Side-chain replacements in a minibinder against a PemK/MazF toxin

The starting design was a 65-residue minibinder that lay against its target with two helices and a short strand. The target was a type II toxin-antitoxin system PemK/MazF family toxin from Betaproteobacteria.

Target sequence: MYEAGSIVLIPFPFSDLSSSKRRPVLMLTTADARNDFIAMPLTSKPQPSPSLALTAGPLPEGGHLPLASWIKTDTAFSLSTTQVIKTLGRISEENRIYCVQQFCRYLRQGR

Starting binder: MELLREQLRAAKEYLEALKAGKVPPRNYRFELFDGGRPSRERAVRLLERVIEVAEDLLKEEEERQ

In silico complex, binder last:
């Protein structure tokens, strides 16, 4: 049940010795035939542009975001669905489109 | 959606530059968190997937109209 626009938790090791930390990421895509999806990381620390701010609380397409967060829209990576611990909720399609747009815009700005 | 079309054109131009070797790995505009070193092949594959998403979004919008 991993739909594009979902915010999911993954087990991400920290260099700060808090190995139990779980990090939220945005699923920019659904999983492909190899169970891989493209993700953007979320952080609870305010981010400069490019980013998308999300408020804590109910998410537009279901679920709940426990902390106000920022999606880093200049950062994308590939993950496997086997790494997903749980789904927190899902952002709006409008916000997912914005994230795609910001990433594509940043590719152009390779100065 | 017109903004997305322009940004999709820009992404496709970037993809072609990436395939042609015109973008050195240190200048890739995205992070690769899979534990491996940045590679042109991985970067191409990731960008192709993002472009596919953008194309699907435009196609869905056209079908609503």
């Amino acid at each position: 049940m991993y739909e594009a626009g979902s915010i999911v938790l993954i087990p991400f090791p920290f260099s700060d010795l808090s190995s139990s930390k779980r990090r939220p990421v945005l699923m920019l895509t659904t999983a492909d035939a190899r169970n891989d999806f493209i993700a953007m990381p979320l952080t609870s620390k305010p981010q400069p542009s490019p980013s998308l701010a999300l408020t804590a609380g109910p998410l537009p397409e279901g679920g709940h975001l426990p902390l106000a967060s920022w999606i880093k829209t200049d950062t994308a990576f590939s993950l496997s669905t086997t790494q997903v611990i749980k789904t927190l909720g899902r952002i709006s399609e409008e916000n997912r489109i914005y994230c795609v747009q910001q990433f594509c815009r940043y590719l152009r700005q390779g100065r | 959606m017109e903004l997305l079309r322009e940004q999709l054109r820009a992404a496709k131009e970037y993809l072609e530059a990436l395939k042609a070797g015109k973008v050195p790995p240190r200048n890739y505009r995205f992070e690769l968190f899979d534990g491996g070193r940045p590679s042109r092949e991985r970067a191409v594959r990731l960008l192709e997937r993002v472009i596919e998403v953008a194309e699907d979004l435009l196609k869905e919008e056209e079908e609503r109209q």

Every structure and every verdict on binding here was computed, and nothing was measured.

The binder's first helix followed the target helix that runs from Q101 to L107. Its strand, R29 to E31, touched the target's T75, F103, Y106 and L107, and the following loop set F33 against the target's F12 and F77. Its second helix crossed from the target's A76 and F77, past T29 and D32, to I97 and V100. Each mutant was made from the best design so far, which I will call the template, and compared with it.

Mutant 1. With Y14L and L57E applied, binding to the target was presumably much reduced. In the template, the binder's Y14, on the first helix, rested on the target's L107, and L57, on the second, lay against I97 and V100. The mutant could not be placed reliably, so its contacts were unknown. A shortened ring position and a charge facing hydrocarbon were both plausible liabilities, and the template was kept.

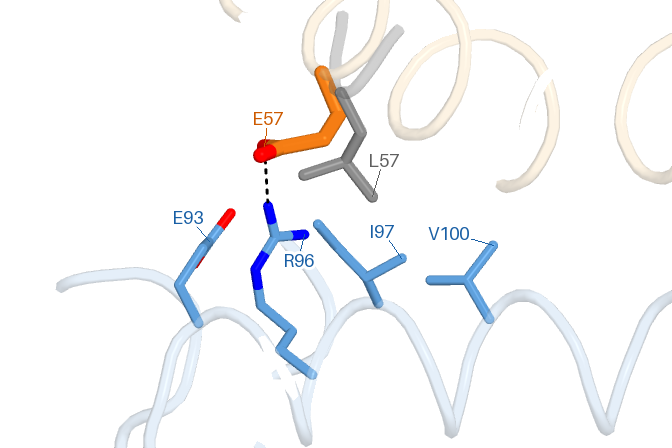
L57E beside the target's E93, R96, I97 and V100, with the old side chain in gray, the new one in orange and target residues in blue. Dashes in these pictures mark polar contacts in a single prediction; a bond that most other predictions lack is treated as absent in the text.

Mutant 2. Predicted binding under L3I and R49N was impaired. The binder's L3 had only grazed the target's Q101. R49, on the second helix, had hydrogen-bonded to the target's T29 and the backbone of T30, formed a salt bridge with D32 and leaned on I38. No dependable complex emerged. Asparagine lacks arginine's reach and charge, which made it the likelier cause, though the two replacements were not separated.

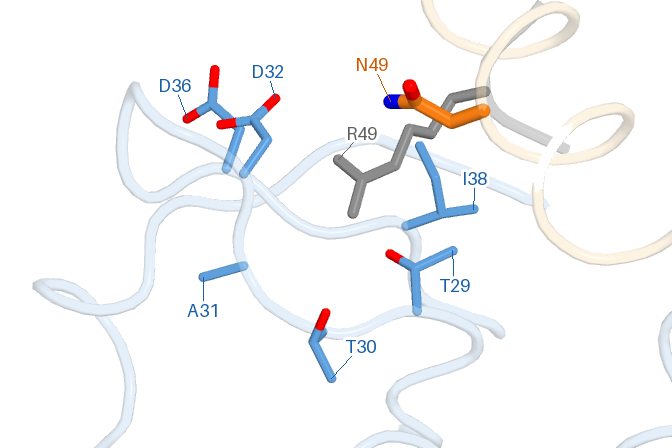
R49N with the target's T29, T30, D32 and I38.

Mutant 3. A11F and E13Y likely made the design a far looser binder than the template. On the binder's first helix, A11 had sat against the target's C104 and E13 had paired with R108. The mutant's position on the target was uncertain. A phenyl ring may have crowded a spot where a methyl group fitted, and tyrosine could not supply the charge for the salt bridge.

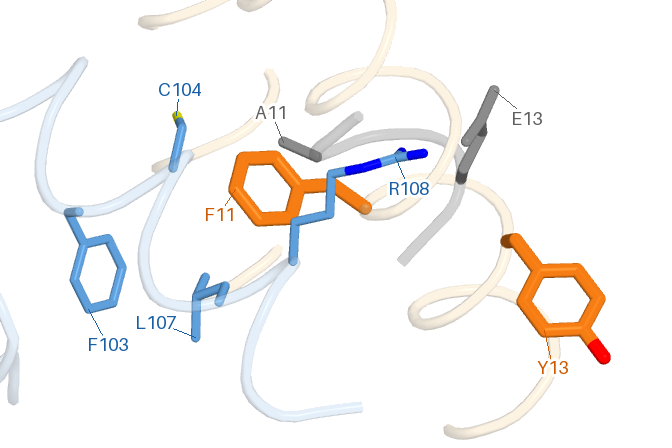
A11F and E13Y near the target's C104, L107 and R108.

Mutant 4. Following F33L and R49I, the target was predicted to be bound far worse than by the template. The binder's F33 had met the target's aromatic F12 and F77, while R49 had held the polar patch around T29 and D32. Here too the model settled on no clear arrangement. Isoleucine has no side-chain group that can hydrogen-bond, but the share owed to the loop replacement could not be told.

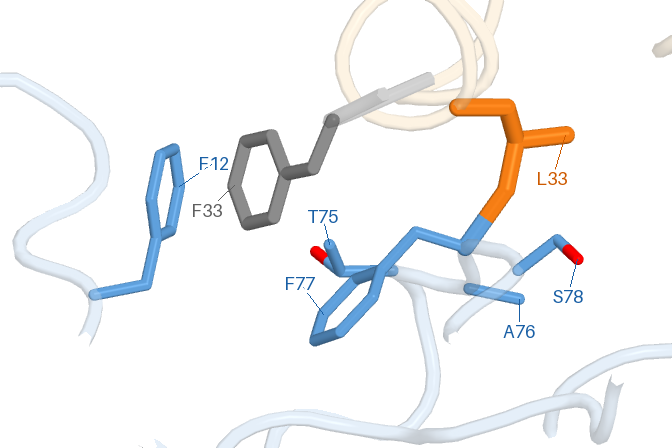
F33L near the target's F12 and F77.

Mutant 5. With D34Y and R49M applied, binding was presumably reduced. The binder's D34, in a loop, had no lasting contact with the target, and the mutant gave no trustworthy complex. Methionine is long and flexible like arginine, but uncharged. This suggested that length alone could not stand in for the bonds to the target's T29, T30 and D32, although D34Y might also have disturbed the loop.

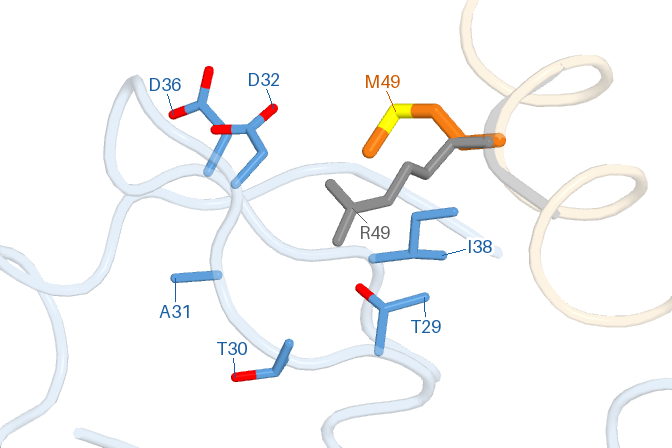
R49M with the target's T29, T30, D32 and I38.

Mutant 6. Predicted binding under F30I and L46I was improved. On the binder's strand, F30 had lain on the target's F103 and L107, whereas I30 only brushed A76. On the second helix, I46 kept L46's contacts with the target's A76 and F77 and exchanged F103 for I38. Both positions stayed hydrophobic, and the branched shapes may have let the binder settle differently, but the contacts alone did not explain the gain. Both replacements entered the template.

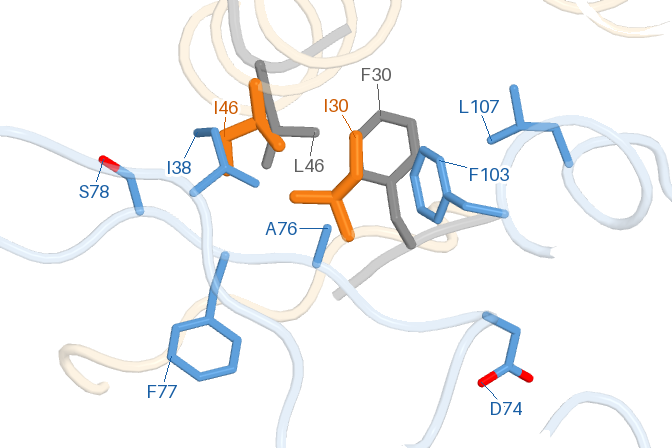
L46I and F30I among the target's I38, A76, F77, F103 and L107.

Mutant 7. R29F and E31K likely made the design a looser binder than the template. Both lay on the binder's strand. F29 spread over the target's Y106, L107, Q109 and G110 but lost the arginine's hydrogen bond to the Y106 backbone. K31 formed a salt bridge with the target's D74, where E31 had just skimmed A76 and F77, and the binder's I30 reached F103. The lost hydrogen bond may have mattered, and the added contacts did not make a better design.

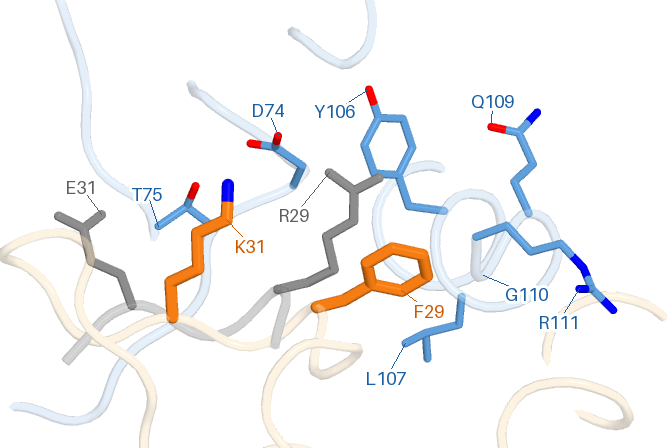
R29F and E31K with the target's D74, Y106, L107, Q109 and G110.

Mutant 8. Following Q7M and A11K, the target was expected to be bound far worse than by the template. The binder's Q7 had touched the target's Q101 and R105, and A11, one turn along, had touched C104. The mutant could not be positioned with confidence. Lysine is bulky and would have brought positive charge near the target's R105 and R108. Together with mutant 3, this hinted that position 11 had little room, though each time another replacement came along.

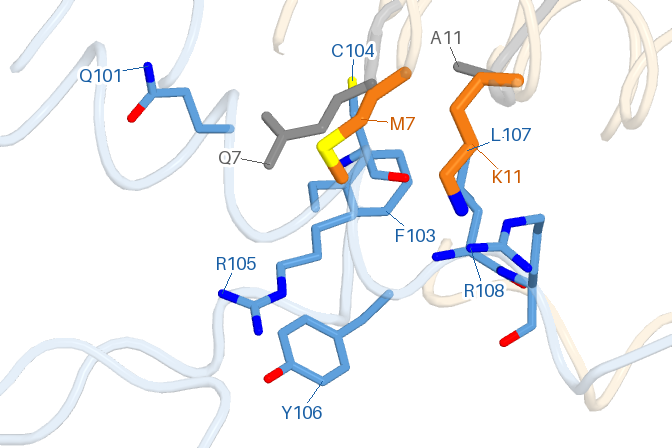
Q7M and A11K laid onto the earlier design's pose, near the target's Q101, C104, R105 and R108.

Mutant 9. With E31L and L32T applied, binding was presumably maintained. The binder's L31 rested on the target's T75, replacing the glutamate's faint contact with A76 and F77, and I30 again reached F103. Binder position 32, in the loop, stayed clear of the target with either side chain. A leucine therefore seemed acceptable on the strand, but the pair offered no clear advantage and was not kept.

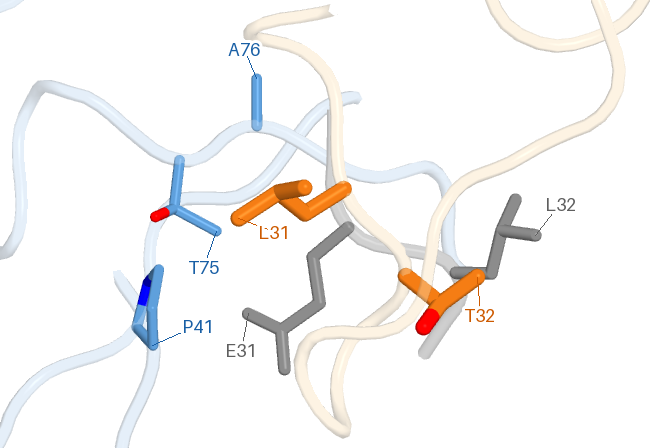
E31L and L32T near the target's T75 and A76.

Mutant 10. Predicted binding under Q7A and Y28V was improved. On the first helix, the binder's A7 kept contact with the target's R105 and traded Q101 for C104. In the loop before the strand, V28 met the target's L107, where Y28 had found no steady partner. The binder's L3 also settled on Q101, and R29 on T75. Smaller side chains may have allowed a closer approach, though neither replacement could be credited alone. Both were carried forward.

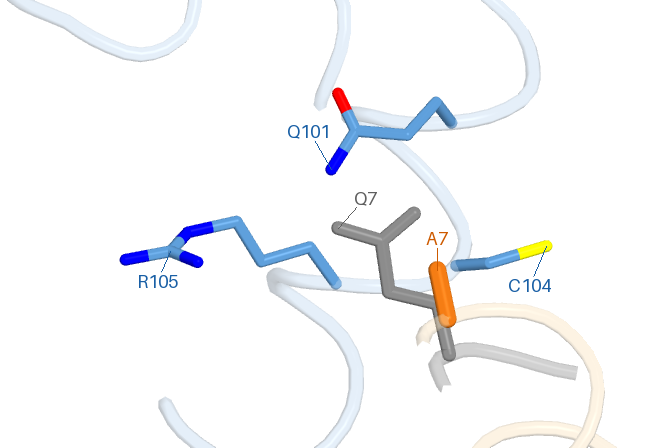
Q7A beside the target's Q101, C104 and R105.

Mutant 11. L3E and E31L likely made the design neither a tighter nor a looser binder than the template. The binder's E3 touched the target's Q101 just as L3 had. L31 lay against the target's F14, T75 and F77 and made a backbone hydrogen bond with A76, while the binder's L57 gained V100. The contacts did not show why this fuller interface brought no benefit, and the template stood.

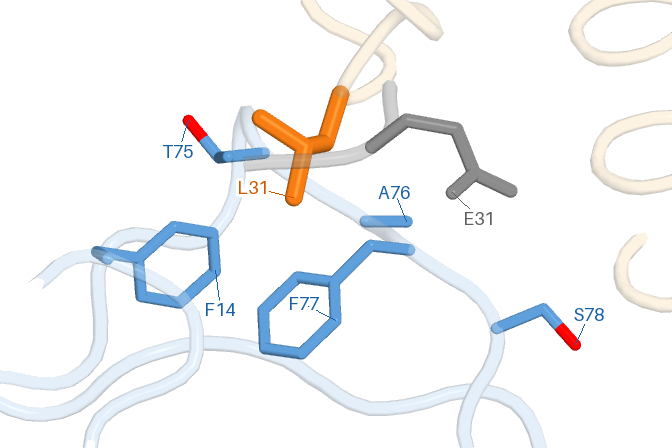
E31L with the target's F14, T75, A76 and F77.

Mutant 12. Following E31M and I46H, the target was predicted to be bound far worse than by the template. The binder's E31 had been marginal at the interface, but I46 had rested on the target's I38 and F77. No reliable complex was found. Since position 31 had tolerated another hydrophobic residue, suspicion fell mainly on histidine, a polar ring placed against a greasy surface.

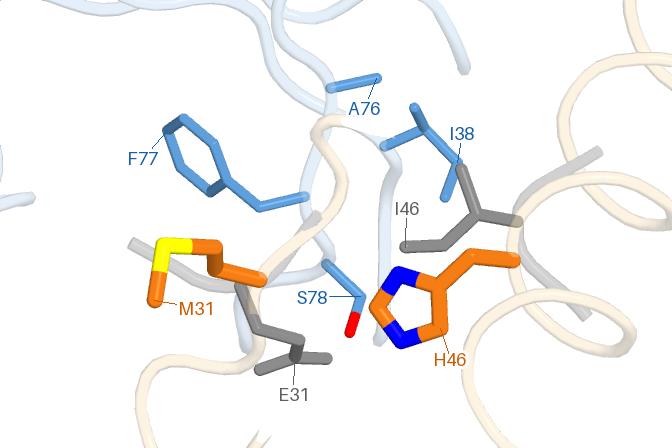
E31M and I46H near the target's I38, A76 and F77.

Mutant 13. With L4V and N27D applied, binding was presumably reduced. The binder's V4 still touched the target's Q101, the loop residue D27 grazed L107 as N27 had, and L57 gained V100. These contacts did not account for the decline. Valine favors a helix less than leucine does, and aspartate added a charge near a hydrophobic residue, but both explanations were conjecture.

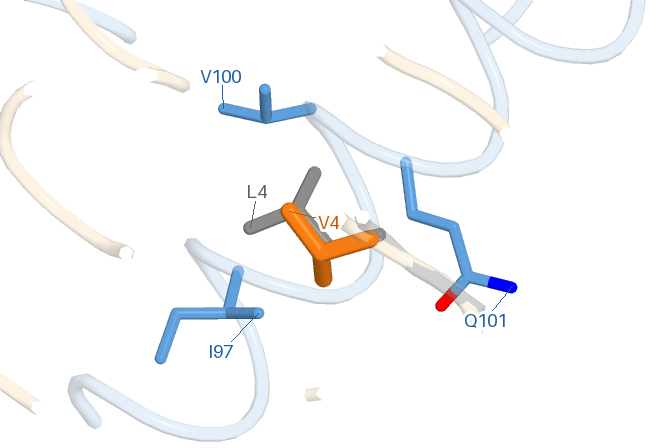
L4V near the target's I97, V100 and Q101.

Mutant 14. Predicted binding under M1A and A54L was impaired. Shortening the binder's first residue removed its contact with the target's I97, while L54, on the second helix, pressed on V100, which alanine had scarcely reached. The binder's A10 gained R108 and V28 gained F103, but L3, A7 and A11 lost Q101, R105 and C104, respectively. The first helix had apparently shifted, perhaps pushed by the leucine or freed by the missing methionine.

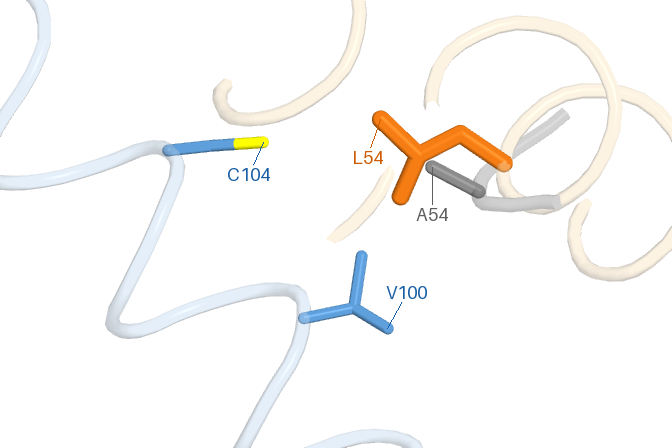
A54L beside the target's V100 and C104.

Mutant 15. E31L and V53E likely made the design a tighter binder than the template. The binder's L31 now met the target's F12 and F77. On the second helix, E53 kept the valine's contact with the target's T29 and added a salt bridge to R96. Elsewhere the binder's F33, I46 and L57 gained P11, S78 and V100, and R29 moved away from the like-charged K72. E31L had come out level in mutants 9 and 11, so the new salt bridge was an attractive explanation, though V53E was never tried alone. Both joined the template.

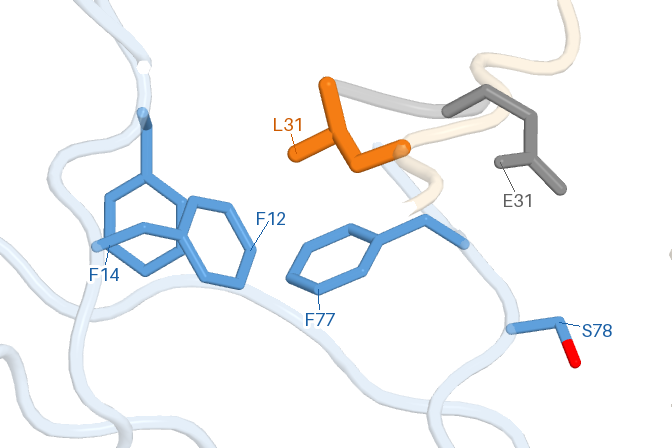
E31L with the target's F12, F14 and F77.

Mutant 16. Following L3A and R49P, the target was expected to be bound worse than by the template. The binder's A3 retained only a trace of contact with the target's Q101. P49 still touched the target's I38, but the hydrogen bonds to T29 and T30 and the salt bridge to D32 were gone. Proline also tends to disrupt a helix, so position 49 was the more plausible source of the loss.

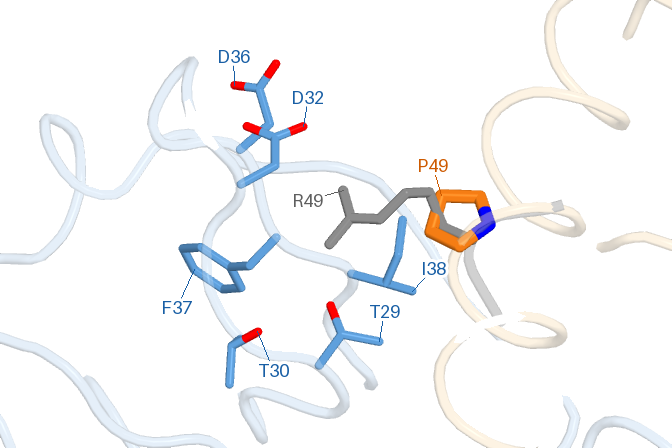
R49P with the target's T29, T30, D32 and I38.

Mutant 17. With A10I and F33P applied, binding was presumably enhanced. The binder's I10 lay on the target's L107 and R108, where alanine had only brushed R108. In the loop, P33 met the target's F77 and L79, whereas F33 had touched P11, F12, L79 and Q83. The binder's L31 lost F12 and F77, and I46 lost F77, but P25 gained Q109, R26 gained L107, and N27 formed a backbone hydrogen bond with Y106. Isoleucine may have filled a gap, and proline may have stiffened the loop as the binder reseated. Both were adopted.

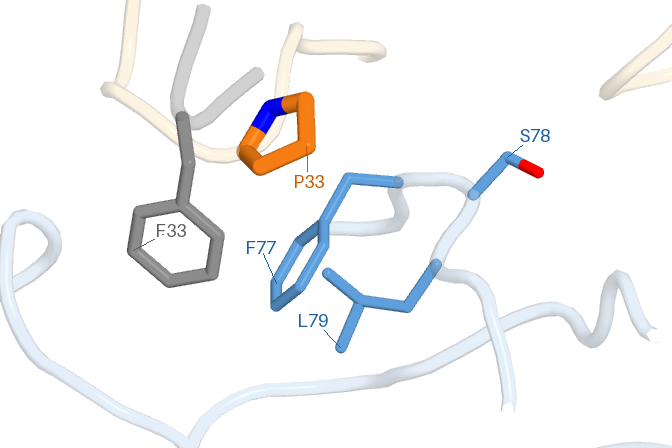
F33P beside the target's F77, S78 and L79, with the old binder laid onto the new pose.

Mutant 18. Predicted binding under L32T and R49K was impaired. Binder position 32 skimmed the target's F77 with either residue. K49 kept the salt bridge to the target's D32 and the contact with I38, but lost the hydrogen bonds to T29 and to the backbones of T30 and D36. The binder's R29, P33 and I46 gained D74, F12 and F77, while the new contacts of P25, R26 and N27 disappeared. Charge alone seemed insufficient, probably because lysine cannot spread hydrogen bonds as arginine's guanidinium group does.

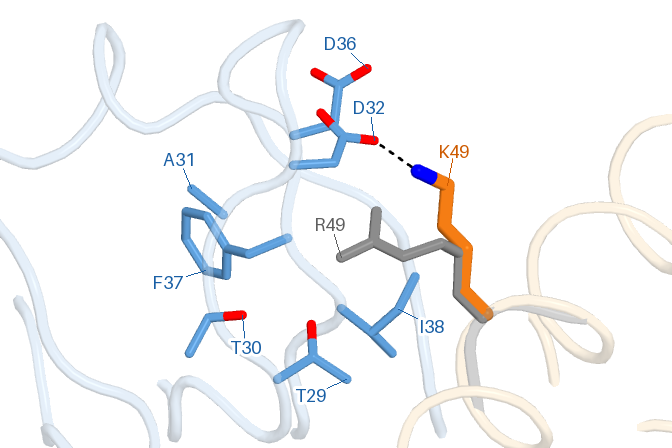
R49K with the target's T29, T30, D32, D36 and I38.

The best design overall was mutant 17, which carried Q7A, A10I, Y28V, F30I, E31L, F33P, L46I and V53E. It was predicted to bind far better than the start, with a confidently modelled interface.

Final binder: MELLREALRIAKEYLEALKAGKVPPRNVRILLPDGGRPSRERAVRILERVIEEAEDLLKEEEERQ

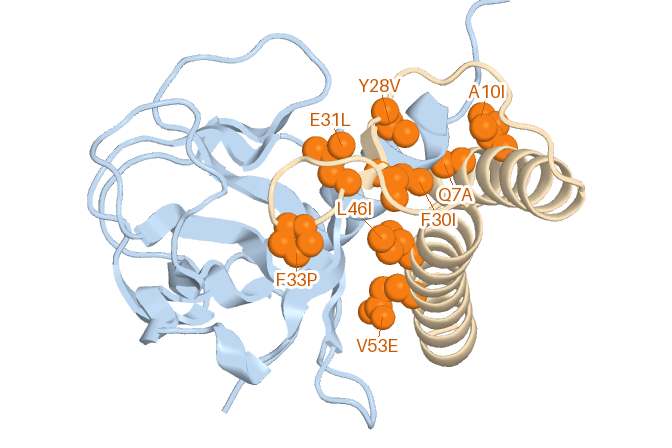
The whole final complex, with the target in pale blue, the binder in pale orange and the side chains that differ from the start as orange spheres.

So what did this target want from a binder? Because replacements came in pairs, the lessons for single positions were inferences. The predictions favored arginine at binder position 49, bonded to the target's T29, T30, D32 and D36, and glutamate at 53, paired with R96. Along the first helix they favored small residues at 7 and 11, facing the target's C104, with isoleucine at 10 and the original tyrosine at 14 on L107.

They also favored compact hydrophobic residues at binder positions 28 and 30 over the target's F103, isoleucine at 46 against I38, leucine at 57 against I97 and V100, and proline at 33 beside F77 and L79. Backbone hydrogen bonds from the binder's N27, R29 and L31 to the target's Y106, D74 and A76 completed the modelled interface. The predictions argued against any of the substitutes tried for R49, even lysine, against bulk at 11 and possibly 54, and against polar or charged groups at 46 and 57.